# Shaping a Minibinder for Flavin Reductase

The target is flavin reductase from Pseudomonadota.

Target sequence: MNQPSKDELAAQYKAGMRRLAAGVSLITTGHGETQAGLIATAVNSVSADPPTLLICVNQSASAHDIIAACGNFCVNILPTACIDIAGQFSSSARRSERFASGEWRTLASGAPVLCDALASFDCRVTQQIAYHSHTIFLGEILDVRVTETEVEPLIYLDRNFHRGVSPYQLNPA

Starting binder sequence: MDIQETFDLLYKLDEEDAKRLGRPKKTQDEINRIVVEMSKYYEANGGQITEEEARARLRYLISQ

Co-folded model of the target and the binder:
């Protein structure tokens, strides 16, 4: 009946957000030898004309200030096969392994692009909006790479990585 | 000189300094820290600095 306290609301917010299944992306940024990245699920489309994405990044993430400084980012949609790369970017203890394995290239922005990603959206930052602990970066998409492989996305749900989705036919013939 | 050009310059200056002094090249974490400091420097100077200013600042940061 009573409204929750601030702490109770924060706990319920986190519990509720754990119910939200999301595709896992690797956000990469950099220029030349400068490289950084983070694992993220807070990625969303914004516009088709011009093509625009947003990402929402914790200001405490090591990549946050690099995205701001380089003014670019690439959203690399991860397949299940890239679970080890996801682990490398999810743990500060594994930072030295990042970019040392895997196959990488660049597109228009100069951000690192993971060749094994299901798709990569190469962006220039056009706006950033700081809000409490996070920054929303708006990115105009300069180039898109889509890999011609079977789509097996890496999923994040309830604090765990998951693999495999089975299609469900909502409108049977 | 735009800020992305200074990142290219950073790599070159670090390599030159490392060779001259016989030190290892800076790690990724060290480079990233300098990139952040250059971004702050650009912001403090209205988002625009000369190549001469950029070189001087980069050499200072590399020497730290």
């Amino acid at each position: 009946m009573n409204q929750p306290s601030k702490d109770e609301l924060a706990a319920q917010y986190k519990a509720g957000m754990r119910r939200l299944a999301a595709g896992v992306s690797l956000i990469t940024t950099g220029h030349g030898e400068t490289q950084a990245g983070l694992i993220a699920t807070a990625v969303n489309s914004v516009s088709a004309d011009p093509p625009t994405l947003l990402i929402c990044v914790n200001q405490s993430a090591s990549a946050h200030d690099i995205i701001a400084a380089c003014g670019n980012f690439c959203v690399n949609i991860l397949p299940t096969a890239c679970i080890d790369i996801a682990g490398q970017f999810s743990s500060s203890a594994r930072r030295s392994e990042r970019f040392a394995s895997g196959e990488w290239r660049t597109l228009a922005s100069g951000a690192p692009v993971l060749c094994d990603a299901l798709a990569s959206f190469d962006c220039r930052v056009t706006q950033q909006i700081a809000y409490h602990s996070h920054t929303i970066f708006l990115g105009e998409i300069l180039d898109v790479r889509v890999t011609e492989t079977e789509v097996e996305p890496l999923i994040y749900l309830d604090r765990n990585f998951h693999r495999g989705v089975s299609p469900y036919q909502l409108n049977p013939a | 000189m735009d800020i992305q050009e200074t990142f290219d310059l950073l790599y070159k200056l670090d390599e030159e300094d490392a060779k001259r002094l016989g030190r290892p090249k800076k790690t990724q974490d060290e480079i990233n820290r300098i990139v952040v400091e250059m971004s702050k420097y650009y912001e403090a100077n209205g988002g625009q600095i000369t190549e001469e200013e950029a070189r001087a600042r980069l050499r200072y940061l590399i020497s730290q």

Every structure here is a computed model of target and binder together, and every binding outcome is a prediction, not a measurement.

## The binder's first helix

The starting binder has no reliable placement on the target, so we cannot say what its D8 touches. Does binding survive D to V at position 8 intact? No, it is predicted to weaken, and the starting design remains the parent sequence, the one we build on. Valine removes a charge and suits helices poorly, but this variant's placement is uncertain too, so either explanation is a guess.

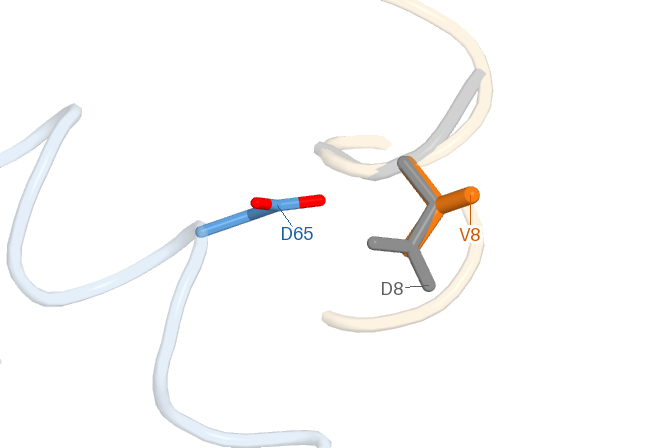
D to V at position 8 near target D65, with the old binder laid onto the new pose, the old side chain gray, the new one orange and the target's residues blue. In every panel, a dashed line is a polar contact in that particular model; the discussion ignores those that don't recur across predictions.

Suppose we introduce Y to L at position 11, where the tyrosine's partners are also unknown. What happens to binding? Predicted binding stays about where it was, and we keep the parent sequence. Exchanging the ring for a smaller hydrophobic group leaves the binder just as unsettled.

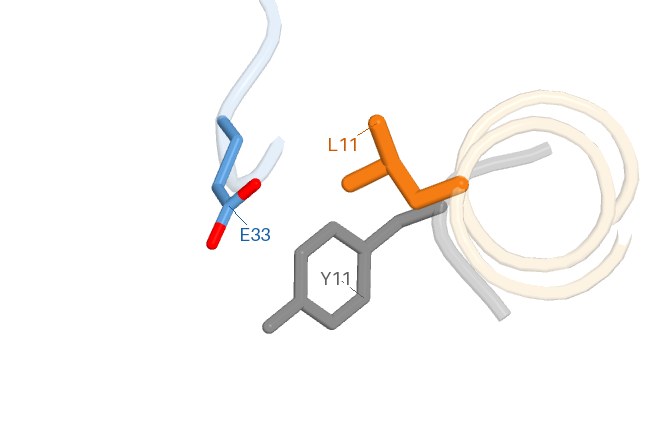
Y to L at position 11, beside target E33.

Does pairing Y to T at position 11 with D to W at position 29, in helix 2, improve binding, or is it a liability? Neither old residue has contacts we can trust. The pair is a predicted liability and is dropped. No clear interface emerges, and we cannot divide the blame between the changes.

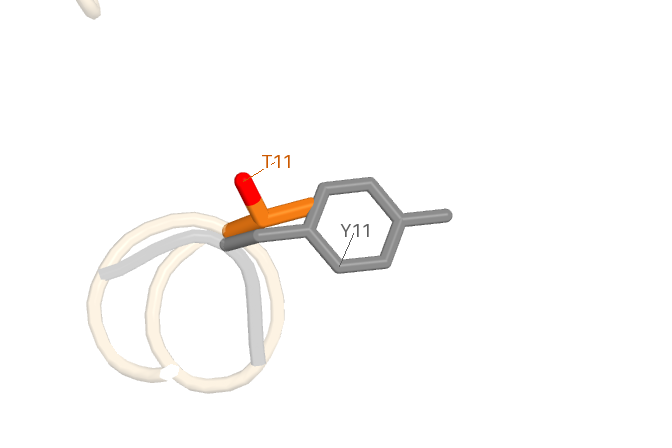
Y to T at position 11, with the old binder laid onto the new pose and no target residue close enough to draw.

What does F to N at position 7, another residue without established partners, do to affinity for the target? It lowers the predicted affinity, so F7 stays. The placement is still doubtful, though losing a large hydrophobic side chain could plausibly cost packing.

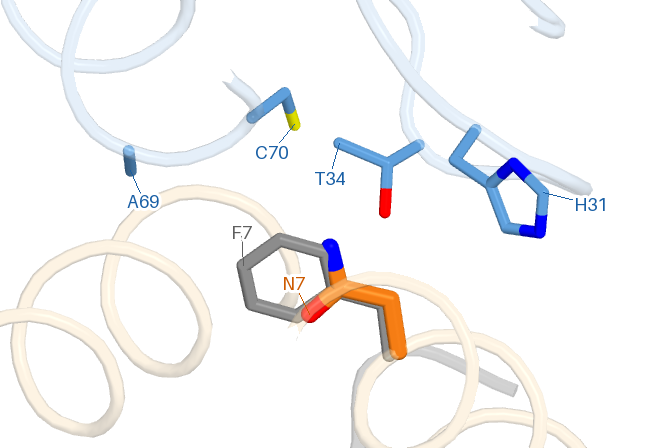
F to N at position 7, with target H31, T34, A69 and C70.

The contacts of binder Q4 are equally uncertain. Is Q to A at position 4 an improvement or a regression over the parent sequence? A regression in modeled binding, and we discard it. Alanine favors helices, so perhaps the lost polar group matters, but there is no dependable complex to check.

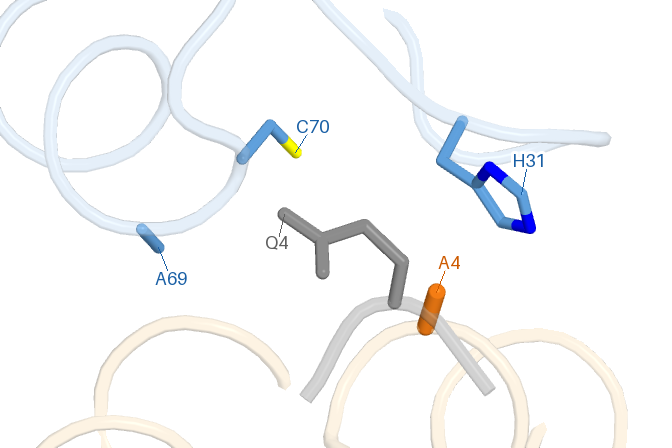
Q to A at position 4, with target H31, A69 and C70.

## The target's loop around E33

Return to binder Y11, still without defined contacts. Does binding survive Y to D at position 11 intact? Yes, and it is predicted to improve, making this the new parent sequence. The binder now has a credible placement, with D11 packing against target E33 and hydrogen bonding to its backbone. That also brings negative charges together, so the gain seems to come despite some repulsion.

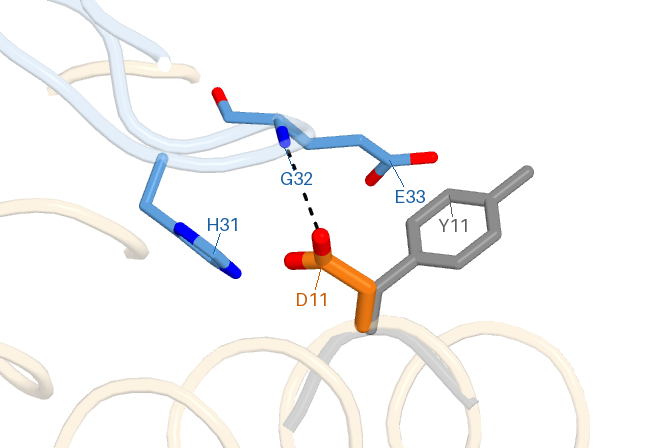
Y to D at position 11, with target H31, G32 and E33.

In this complex, binder Q4 rests against target H31 and hydrogen bonds to it and to the C70 backbone. Binder Q28 bonds to the backbone of target E33 and leans on Q35. What happens if we introduce Q to P at position 4 and Q to N at position 28? Predicted binding stays put, and neither change is kept.

P4 retains only a backbone hydrogen bond to target H31, while N28 bonds to the backbones of target E33 and Q35 and still leans on Q35. Binder I31 now touches target E33, and binder D11 and D14 no longer crowd its charge. The gains and losses may simply cancel.

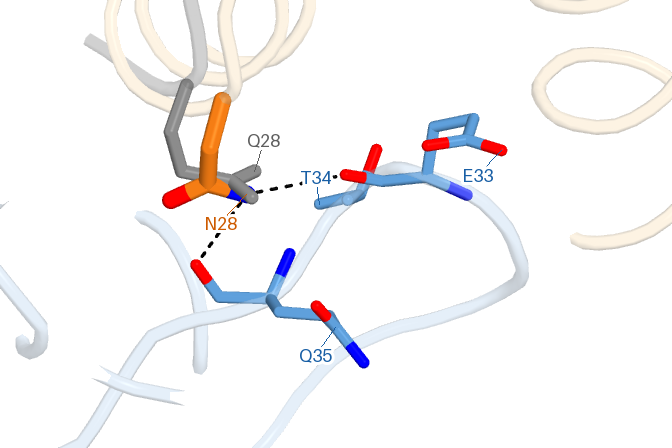
Q to N at position 28, with target E33, T34 and Q35.

Binder D2 lies in a loop with no lasting target contact, while D11 sits against target E33. Does D to T at position 2, together with D to Y at position 11, improve binding, or is it a liability? It improves predicted binding greatly, and both changes enter the parent sequence.

Y11 lies against target G32 and E33, hydrogen bonding to the backbones of H31 and T34 and to the T34 side chain. The charge conflicts of binder D11 and D14 with target E33 are gone, as is a contact between binder I31 and target T34. Can tyrosine take all the credit? No: the starting design had it too, and differs from this variant only at position 2. Threonine therefore matters, perhaps by influencing how helix 1 begins, although no target contact explains its effect.

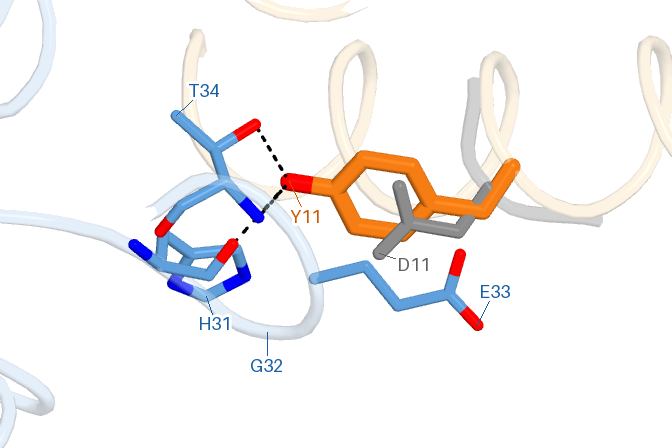
D to Y at position 11, with target H31, G32, E33 and T34.

## Where helices 1 and 2 meet the target

Binder V36, in helix 2, rests on D65 in a target helix. What does V to L at position 36 do to affinity? It lowers the predicted affinity sharply, so valine stays. Leucine reaches target I66 as well as D65, but binder F7 and S39 both lose contact with target A69. The longer side chain probably props the surfaces apart.

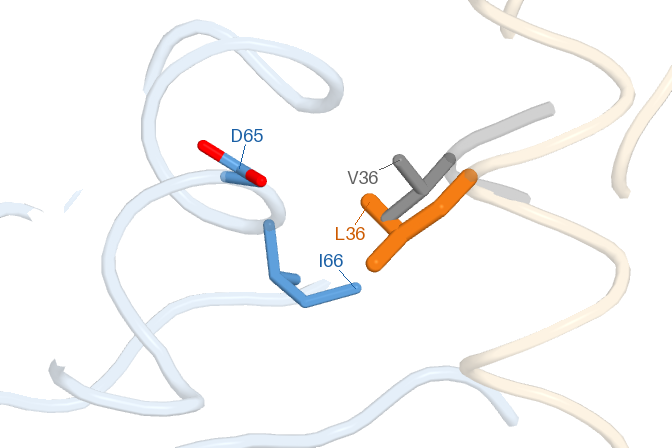
V to L at position 36, with target D65 and I66.

In the parent sequence, binder D8 hydrogen bonds to target H31. Is D to E at position 8 an improvement or a regression? A large regression in predicted binding, and we keep D8. The variant loses its reliable placement altogether. Because the charge is unchanged, the likely lesson is that this hydrogen bond depends on aspartate's shorter reach.

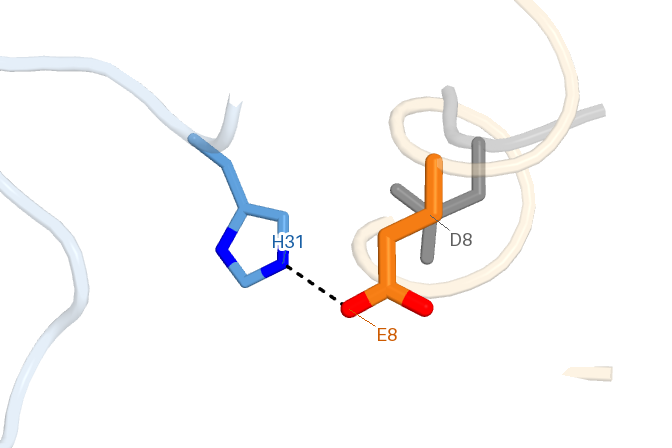
D to E at position 8, beside target H31.

Binder S39, further along helix 2, sits against target A69. Does binding survive S to Q at position 39 intact? No, it is predicted to weaken severely, and serine is retained. The binder no longer settles convincingly on the target, which suggests that there is too little room here for glutamine.

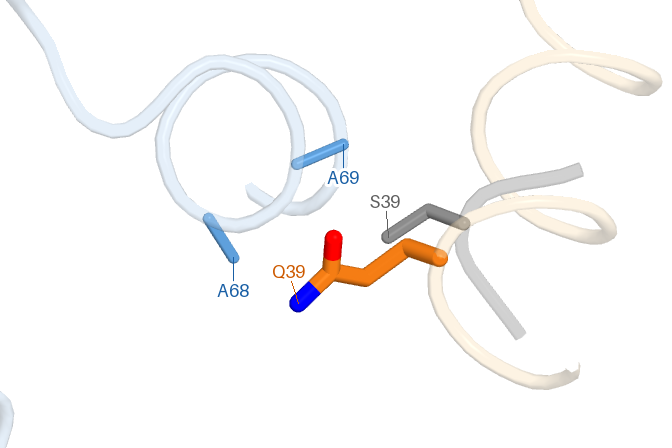
S to Q at position 39, with target A68 and A69.

Binder Y11 engages target H31 through T34, and V36 touches target D65. Suppose we introduce Y to H at position 11 and V to H at position 36. What happens to binding? Predicted binding falls steeply, and the parent sequence stands. No trustworthy placement remains. Histidine may be too short to replace tyrosine, too bulky to replace valine, or both; this variant cannot separate the effects.

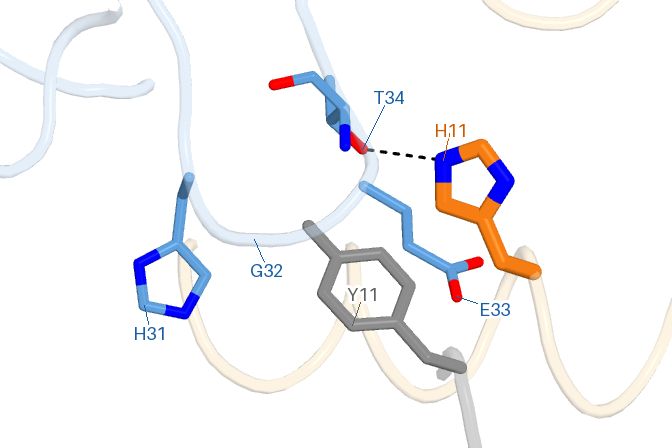
Y to H at position 11, with target H31, G32, E33 and T34.

## Helix 3 and the middle of helix 2

Binder R57, in helix 3, makes no consistent contact with the target. Does R to Y at position 57 improve binding, or is it a liability? It improves binding in the prediction and joins the parent sequence. Y57 has no regular target partner either, so the contacts do not explain the gain. An effect on the binder's own fold is one possibility.

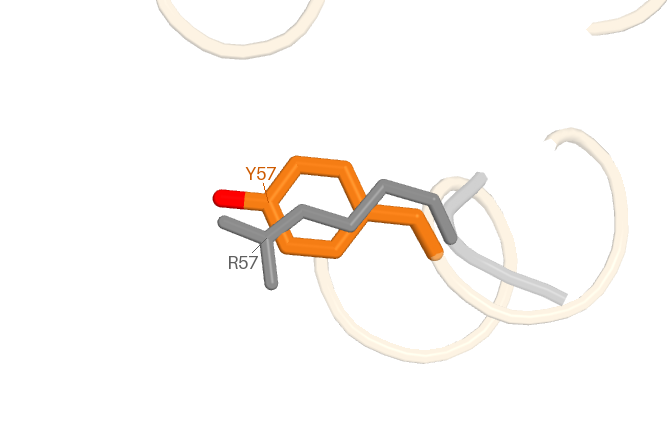
R to Y at position 57, with no target residue close enough to draw.

Binder N32, in helix 2, hydrogen bonds to the backbone of target Q35 and touches I66. What does N to I at position 32 do to affinity? It lowers the computed affinity greatly, so N32 stays. Isoleucine meets target T34, I66 and A69, and binder I3 gains target C70, but the hydrogen bond is gone. Binder F7 also loses target A69, Y11 loses target G32, and Q28 loses its bond to target E33. Added hydrophobic contact apparently cannot replace a polar anchor that aligns its neighbors.

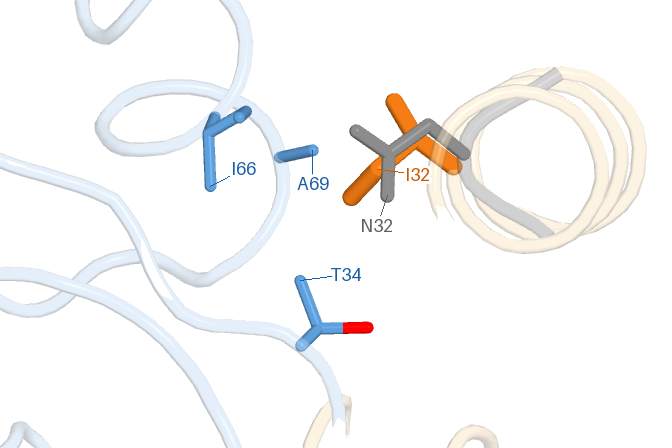
N to I at position 32, with target T34, I66 and A69 and the old binder laid onto the new pose.

## Along the target's helix and loop

Binder I3, in helix 1, only grazes target A69. Is I to L at position 3 an improvement or a regression over the parent sequence? Neither; predicted binding is on par, and I3 stays. Leucine sits more fully against A69 and binder D29 picks up target R95, but binder F7 loses target C70. It looks like an even trade.

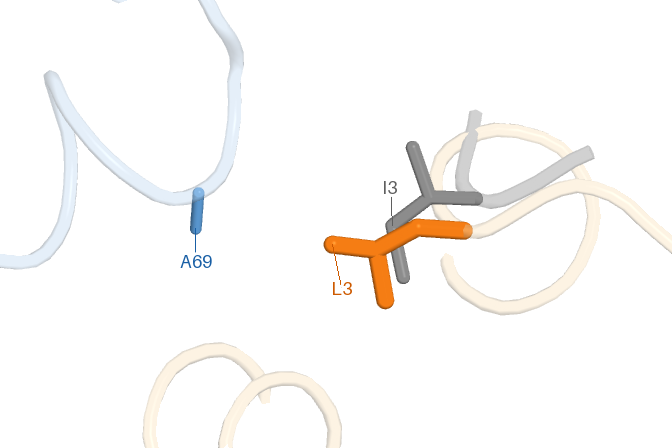
I to L at position 3, beside target A69.

Binder K25, in the loop before helix 2, just brushes target E33. Does binding survive K to R at position 25 intact? Yes, and it is predicted to improve, so R25 is carried forward. Arginine forms a salt bridge with E33. Both side chains are positive, so the advantage probably comes from arginine's longer reach and broader charged group.

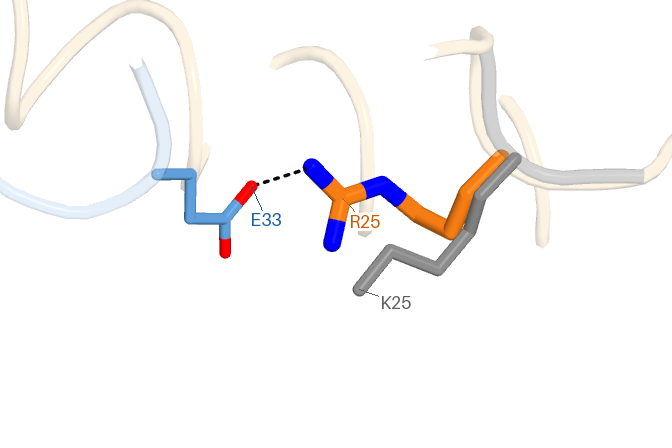
K to R at position 25, beside target E33.

Binder V36 still rests on target D65. What happens to binding if we introduce V to M at position 36? Predicted binding decreases sharply, and we keep valine. Like leucine, methionine touches both target D65 and I66. Even a flexible side chain seems to be a poor fit here when it is longer than valine.

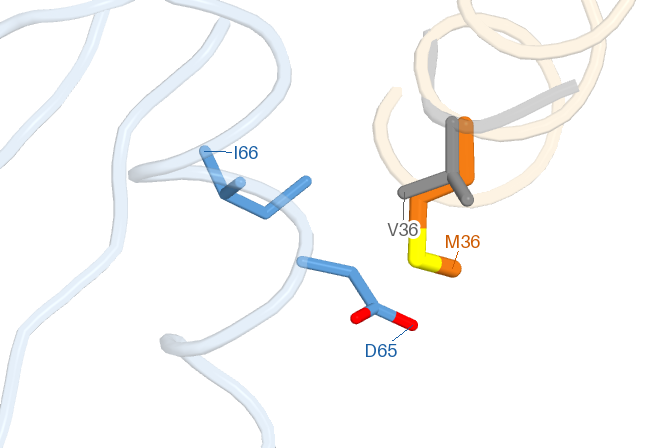
V to M at position 36, with target D65 and I66.

## The whole interface

The best design carries D to T at position 2, K to R at position 25 and R to Y at position 57, with the original tyrosine restored at position 11. It is predicted to bind far better than the starting design, and its interface is modeled with confidence.

Final binder sequence: MTIQETFDLLYKLDEEDAKRLGRPRKTQDEINRIVVEMSKYYEANGGQITEEEARAYLRYLISQ

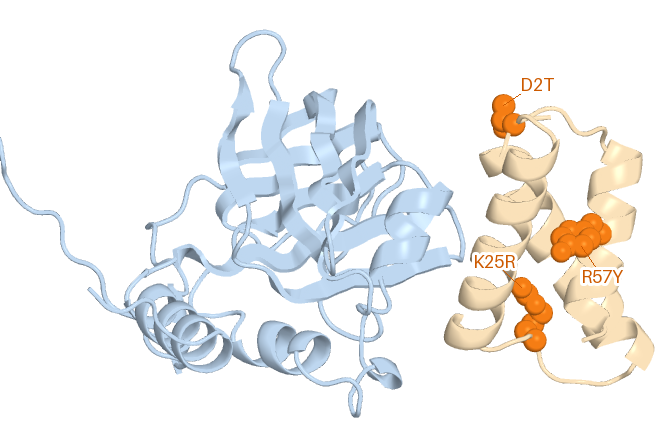
The final complex, with the target pale blue, the binder pale orange and the side chains that differ from the start as orange spheres.

So what does this target want from a binder? The predictions favor hydrogen bonds along its H31 to Q35 stretch, many to the backbone, and a close fit against its helical residues D65, I66, A69 and C70.

On binder helix 1, that means Q4 against target H31, an aromatic F7 across target H31, A69 and C70, and a short, acidic D8 bonded to target H31. Y11, with T2 also present, supplies both packing and hydrogen bonds from target H31 to T34. In the binder's loop, arginine at position 25 complements the charge of target E33.

On helix 2, the predictions favor the amides Q28 and N32, which bond to the backbone of target E33 and Q35 respectively. Compact residues complete the surface: binder V35 on target T34, V36 on target D65 and S39 on target A69. T2 and Y57 are worth keeping, although neither steadily touches the target.

And what should we avoid? The predictions go most strongly against larger side chains at positions 36 and 39, a longer acid at position 8, and a hydrophobic replacement for N32. Before welcoming a new contact on this surface, ask which existing contacts it displaces.